Designing a minibinder for a Symmachiella helix-turn-helix protein

The target is a helix-turn-helix protein from Symmachiella.

Target sequence: MAYVEAGDIQEILDSLKIRAAELARRTHVSRSYLSHLLSGRKSNPSKLWALQVLQLCREEHLEGIAERIQQRVEPAKSEN

Starting binder sequence: QLAAAKAKAEKEAEYKRRMHELIKDVLENGDVDDDDDDDEHVDAEAFFRSLAKKLGGRQYKELLRLIEKYLKKQQQQ

A model of the two together, with the target as the first chain:
């Protein structure tokens, strides 16, 4: 399962009422990067970008999405 | 209730600690995008600096040092 899926991205766009270009700008990627994730052409965004998206979700109080992303980027850490 | 507020604060502190660890792990291991297309761009410096600034504190200085080391590696390649 990818760190951030296209459905997560769409939820963010819908919740913040912004377009993909705005999200790409706020997460420091090209519009093509994000467009390809939304279309399914790209399916494995980096952990780096996922952390930026996670921080954005926390700032915007999208806690459900943020928790899902955080659990995906974290290694299996039940020992802690 | 006090117990719920304490638990929420502890979870927030844990999230910030984990974020700092994840950023450090990425900087040390170079876990960045595998871009196949020329028109896909990730501004890694902007990413790292923005995240480090938001987390702040003593860990910010440590992250800045790791970011500069990472960027120097990129220039040598």
């Amino acid at each position: 399962m990818a760190y951030v899926e296209a459905g997560d991205i769409q939820e963010i766009l819908d919740s913040l009422k912004i377009r993909a270009a705005e999200l790409a700008r706020r997460t420091h990627v090209s519009r093509s990067y994000l467009s390809h994730l939304l279309s399914g052409r790209k399916s494995n965004p980096s952990k780096l970008w996922a952390l930026q998206v996670l921080q954005l979700c926390r700032e915007e109080h999208l806690e459900g999405i943020a928790e899902r992303i955080q659990q995906r980027v974290e290694p299996a850490k039940s020992e802690n | 209730q006090l117990a719920a507020a304490k638990a929420k604060a502890e979870k927030e502190a844990e999230y910030k600690r984990r974020m700092h660890e994840l950023i450090k792990d990425v900087l040390e291991n170079g876990d960045v995008d595998d871009d196949d297309d020329d028109d896909e761009h990730v501004d890694a410096e902007a990413f790292f600096r923005s995240l480090a600034k938001k987390l702040g504190g003593r860990q910010y200085k440590e992250l800045l040092r790791l970011i500069e080391k990472y960027l120097k590696k990129q220039q040598q390649q």

All structures and binding effects described here are computed predictions, not laboratory measurements.

Q: What happens when the binder takes D31P and D34P in its loop, with L51A and K54Y in helix 2?

A: The modelled interface deteriorates, and the starting design remains the running best. Binder L51 originally rests against target L51, Q52 and Q55, while binder K54 forms a salt bridge with target E59. Alanine offers less packing surface, tyrosine lacks the charge, and prolines constrain the loop. Any of these could matter, but the mutant cannot be placed reliably on the target.

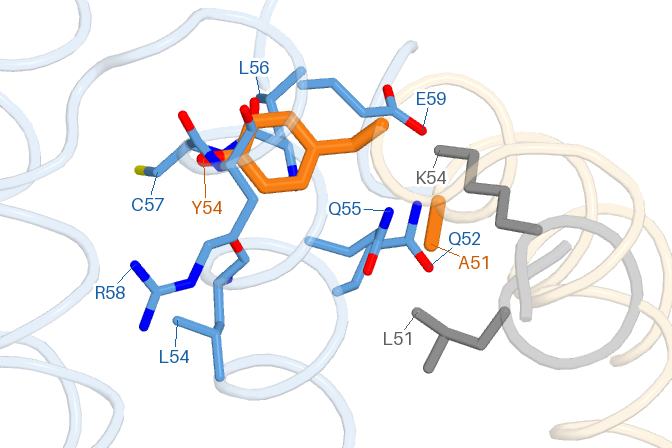
K54Y and L51A overlaid on the earlier pose near target Q52, Q55 and E59, with old side chains gray, new ones orange and target residues blue. Throughout, dashed lines are the polar contacts of just the one model drawn; the text goes by what most predictions agree on, which may be fewer bonds.

Q: How does the binder fare with Y15F and L22Y in helix 1, H41N in the loop and K54Q in helix 2?

A: Its modelled interface deteriorates sharply, leaving no dependable pose. In the running best, Y15 lies against target R58, and L22 against target L51, V73 and E74. A tyrosine may crowd the latter patch, and glutamine at binder position 54 cannot keep the salt bridge, but the four effects cannot be separated.

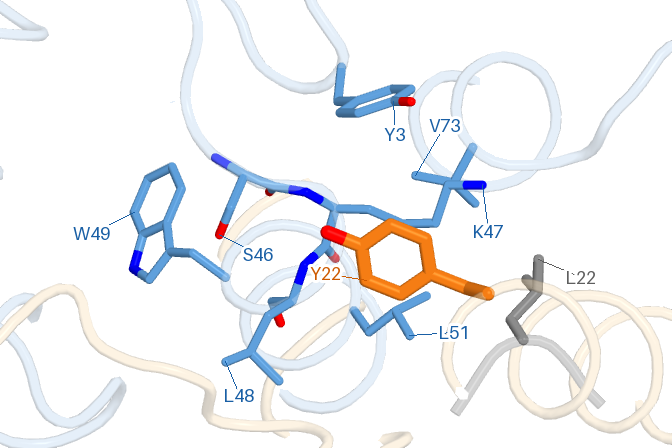
L22Y overlaid on the earlier pose, near target K47, L48, L51 and V73.

Q: What comes of combining Y15L and M19F in helix 1, V42S in the loop and F47L in helix 2?

A: The modelled interface deteriorates greatly. Binder M19 originally touches target L51 and L54, V42 touches target V29 and Y33, and F47 spans target T27, H28, V29, L48, W49 and Q52. Reshaping so much nonpolar packing at once may spoil the fit, though the new contacts are too uncertain to read.

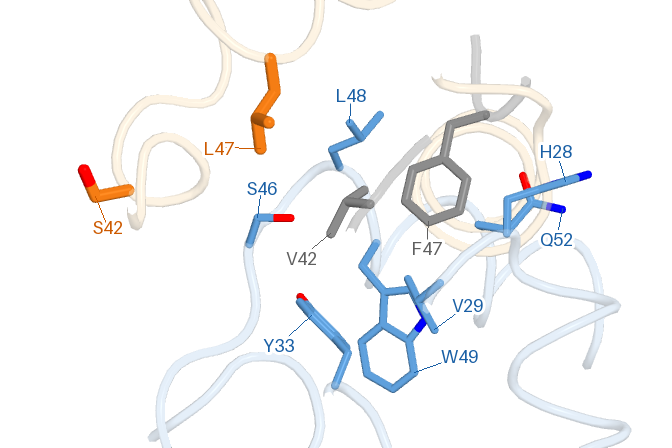
F47L and V42S overlaid on the earlier pose, near target V29, Y33, L48 and W49.

Q: What does the loop replacement H41Q do alone?

A: The modelled interface is essentially unchanged, so histidine stays. Both residues hydrogen-bond to target S30 through their backbone, which probably explains the tolerance. Packing against S30 is lost, while binder Y15 gains contact with target L54.

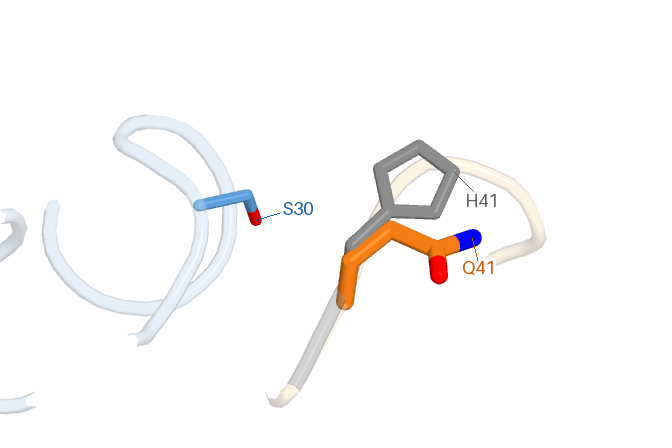
H41Q beside target S30.

Q: What follows from R18S and M19V in helix 1, E40Q in the loop and F47Y in helix 2?

A: A large deterioration of the modelled interface follows. The running best has salt bridges from R18 to target E74 and from E40 to target K42, and neutral replacements can make neither. That is a plausible cost, but two packing residues also change, and the mutant's placement is uncertain.

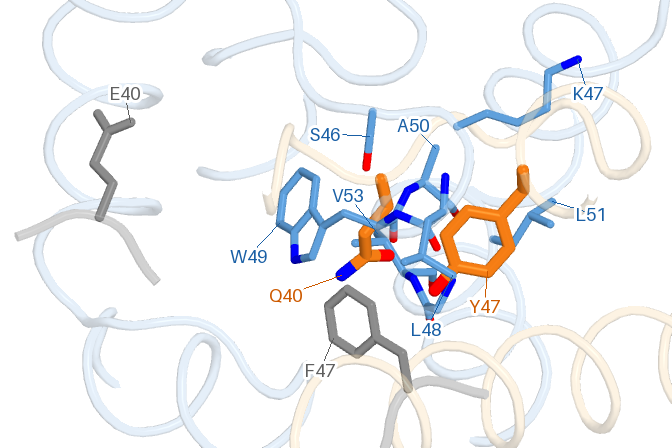
F47Y and E40Q overlaid on the earlier pose, with target L48, W49 and Q52.

Q: How do Y15F, L22Y, V42F and F47T work together in the binder?

A: The modelled interface deteriorates severely, and no trustworthy pose emerges. Phenylalanine may be too bulky beside target V29 and Y33, and threonine too small or polar beside target L48 and W49. The helix 1 replacements could equally be responsible.

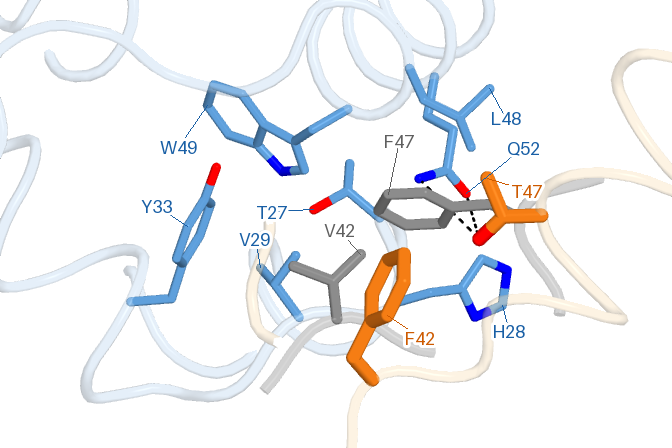
F47T and V42F near target H28, V29, Y33 and W49.

Q: What about V26M in helix 1, V32N in the loop, and A46N and L51R in helix 2?

A: Here the modelled interface deteriorates heavily. Binder V26, V32 and A46 originally lie against target K47, L48 and H28, respectively. All four replacements put longer or more polar groups at packing positions, which may disturb them, but without a reliable pose none can be singled out.

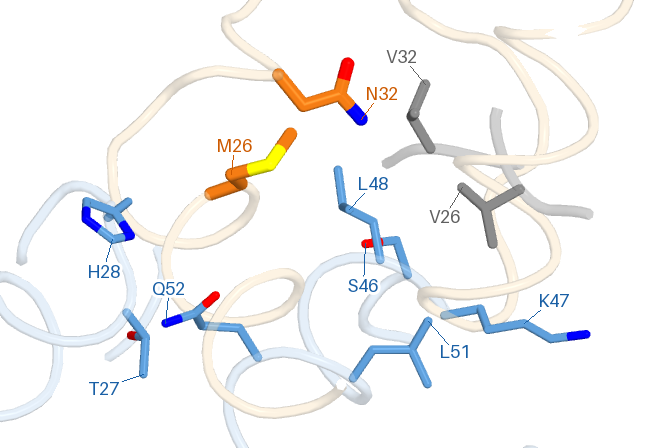
V26M and V32N overlaid on the earlier pose, near target S46, K47 and L48.

Q: What does binder Y15F do by itself?

A: The modelled interface deteriorates sharply. Tyrosine lies against target R58, and removing just its hydroxyl leaves the binder without a well-defined pose. That packing contact does not explain why the hydroxyl matters. Y15F could account for much of the loss in the two earlier mutants containing it, so they say little about their other replacements.

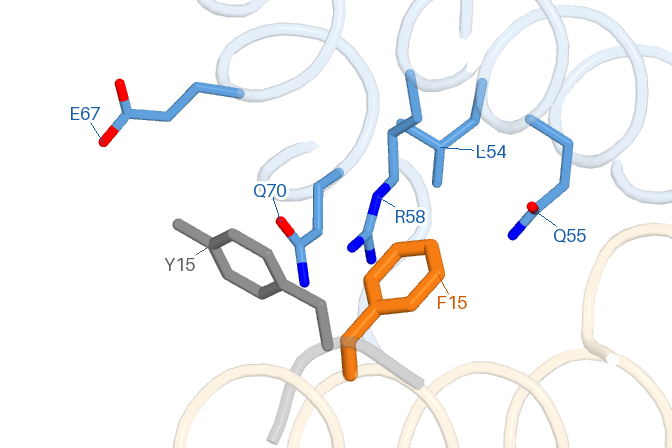
Y15F near target L54, Q55, R58 and Q70.

Q: What is the effect of F47I in helix 2?

A: The modelled interface improves greatly, and this mutant becomes the running best. Isoleucine keeps contact with target H28, L48, W49 and Q52 while giving up T27 and V29. Elsewhere, binder Y15 gains packing with target L54, binder D31 gains a backbone hydrogen bond with target L48, and binder L51 loses touch with target Q52. A compact, branched hydrophobic side chain may let the surrounding binder settle better. Leucine, tyrosine and threonine appear here only alongside other replacements, so their own merits are unknown.

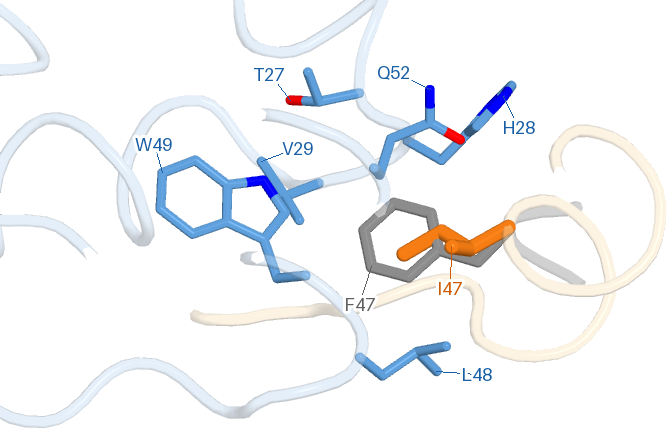
F47I among target H28, L48, W49 and Q52.

Q: With F47I carried forward, what does L51I in helix 2 do?

A: The modelled interface stays about level, and leucine is retained. Isoleucine keeps contact with target L51 but not Q55. Binder Y15 leaves target L54 and trades a hydrogen bond with target Q55 for one with R58. Binder R18 reaches target Q70 but also nears the like-charged target R58. These gains and losses may cancel.

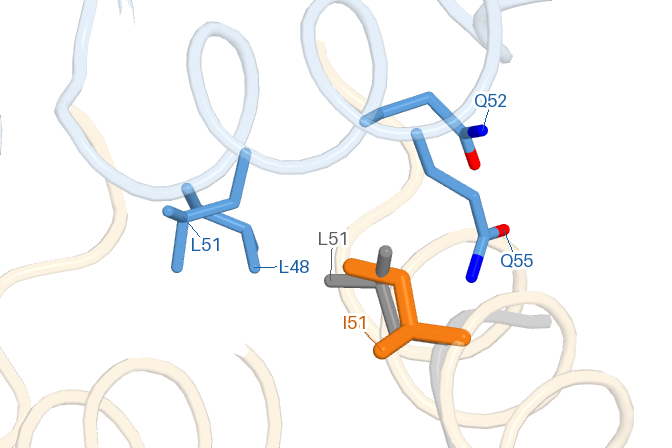
Binder L51I near target L48, L51, Q52 and Q55.

Q: How does the binder respond to F48R in helix 2?

A: Its modelled interface deteriorates greatly. Arginine still touches target L48, but a charged group probably suits this nonpolar neighbor less well than phenylalanine does. Binder Y15 loses its contacts with target L54 and Q55, and binder D31 its backbone bond with target L48. A new hydrogen bond from binder S50 to target Q52 apparently fails to compensate.

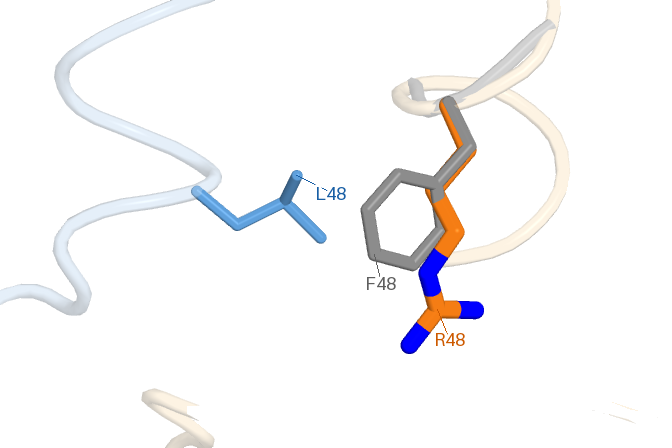
F48R beside target L48.

Q: What happens with H41S in the loop?

A: There is no appreciable change in the modelled interface, and the running best stands. Serine preserves both backbone hydrogen bonds to target S30, as glutamine does. This position seems to contribute mainly through its backbone.

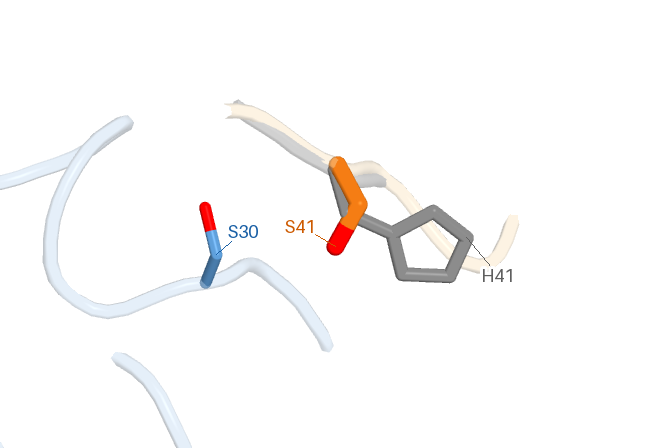
H41S beside target S30.

Q: What does the loop replacement D31E bring?

A: The modelled interface holds steady, and aspartate stays. Binder D31 hydrogen-bonds to the backbone of target K47 and L48, whereas the longer glutamate only grazes them. A salt bridge from binder D25 to target K47 also disappears, suggesting that these contacts are dispensable.

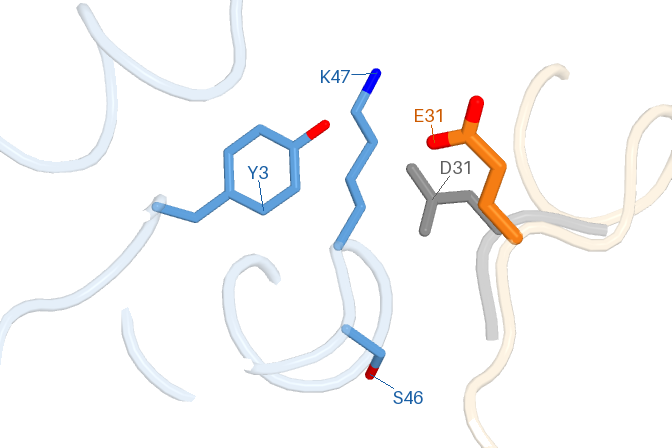
D31E near target Y3, S46 and K47.

Q: What results from R18K and M19L in helix 1, with D35G and D38R in the loop?

A: The modelled interface improves, and all four join F47I in the running best. Lysine preserves the salt bridge to target E74, while leucine keeps contact with target L51 but not L54. Neither original aspartate has a lasting target contact; the new glycine just brushes target Y33, and the arginine finds no steady partner. Binder D36, however, gains a salt bridge with target K42. A more flexible, less negative loop might allow this, though no single replacement can take the credit.

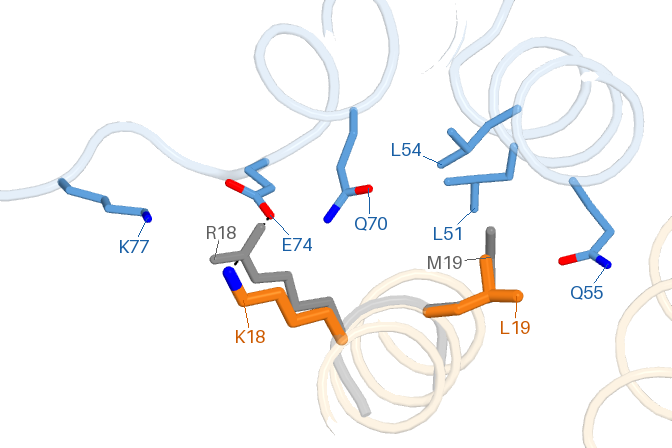
R18K and M19L near target L51, L54, Q70 and E74.

Q: On this running best, what does V32A in the loop do?

A: The modelled interface remains much the same, so valine is kept. Alanine loses valine's packing against target L48, and binder D33 loses packing against target Y33. New hydrogen bonds from binder D31 to the backbone of target K47 and L48 may offset this.

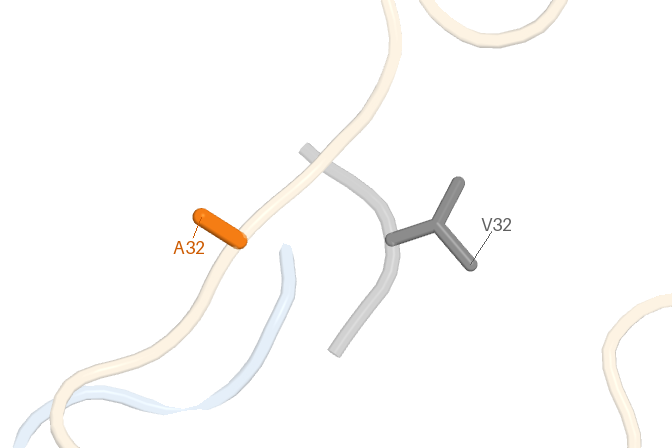
V32A, with the old binder overlaid on the new pose.

Q: How does binder L51I fare in the current running best?

A: This time the modelled interface deteriorates. Contact with target Q55 is again lost. Binder Y15 and D33 also lose packing against target Q70 and Y33, respectively, although binder S50 gains a hydrogen bond to target Q52. The cost of this replacement seems to depend on how the rest of the binder adjusts.

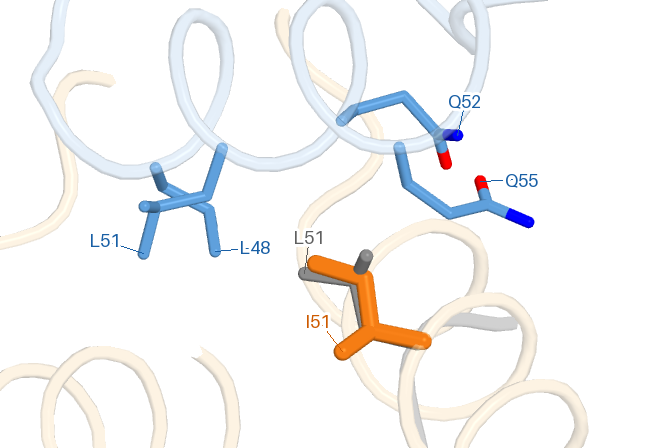
Binder L51I beside target L48, L51, Q52 and Q55.

Q: What is the effect of I23W in helix 1?

A: The modelled interface deteriorates severely. Both side chains only skim target L51, but binder L19 now loses its packing there, and binder D33 loses its hydrogen bond and packing with target Y33. The bulky ring may displace neighboring parts of the binder, so even a residue with little direct contact can matter.

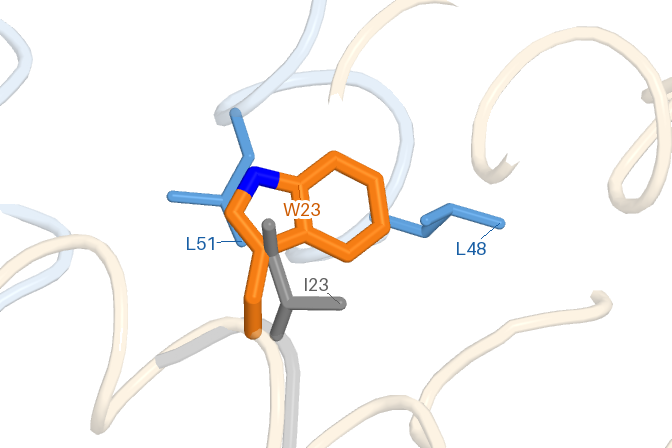
I23W near target L48 and L51.

The best design overall carries R18K, M19L, D35G, D38R and F47I. Its interface is confidently predicted and greatly improved over the start.

Final binder sequence: QLAAAKAKAEKEAEYKRKLHELIKDVLENGDVDDGDDRDEHVDAEAIFRSLAKKLGGRQYKELLRLIEKYLKKQQQQ

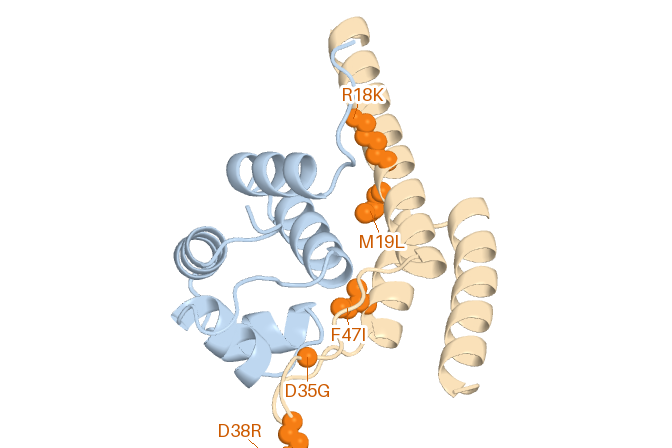
The final complex, with the target pale blue, the binder pale orange and side chains that differ from the start as orange spheres.

The predictions favor a binder that covers target L48, W49 and L51 with well-fitted hydrophobic side chains. The clearest preferences are isoleucine over phenylalanine at binder position 47, phenylalanine over arginine at 48, and tyrosine over phenylalanine at 15, where it meets target L54, Q55, R58 and Q70. Binder L19, L22, V26 and L51 extend the packing, and V42 covers target V29 and Y33.

Around this patch, the favored design pairs opposite charges: binder K18 with target E74, binder K54 with target E59, and binder D33, D36 and E40 with target K42, although none of these pairs is tested alone. Binder position 41 holds target S30 through its backbone and accepts glutamine or serine, while 31 and 32 tolerate modest changes. The predictions argue against removing the hydroxyl at binder position 15, placing tryptophan at 23 or arginine at 48, and exchanging leucine for isoleucine at 51 in the final design.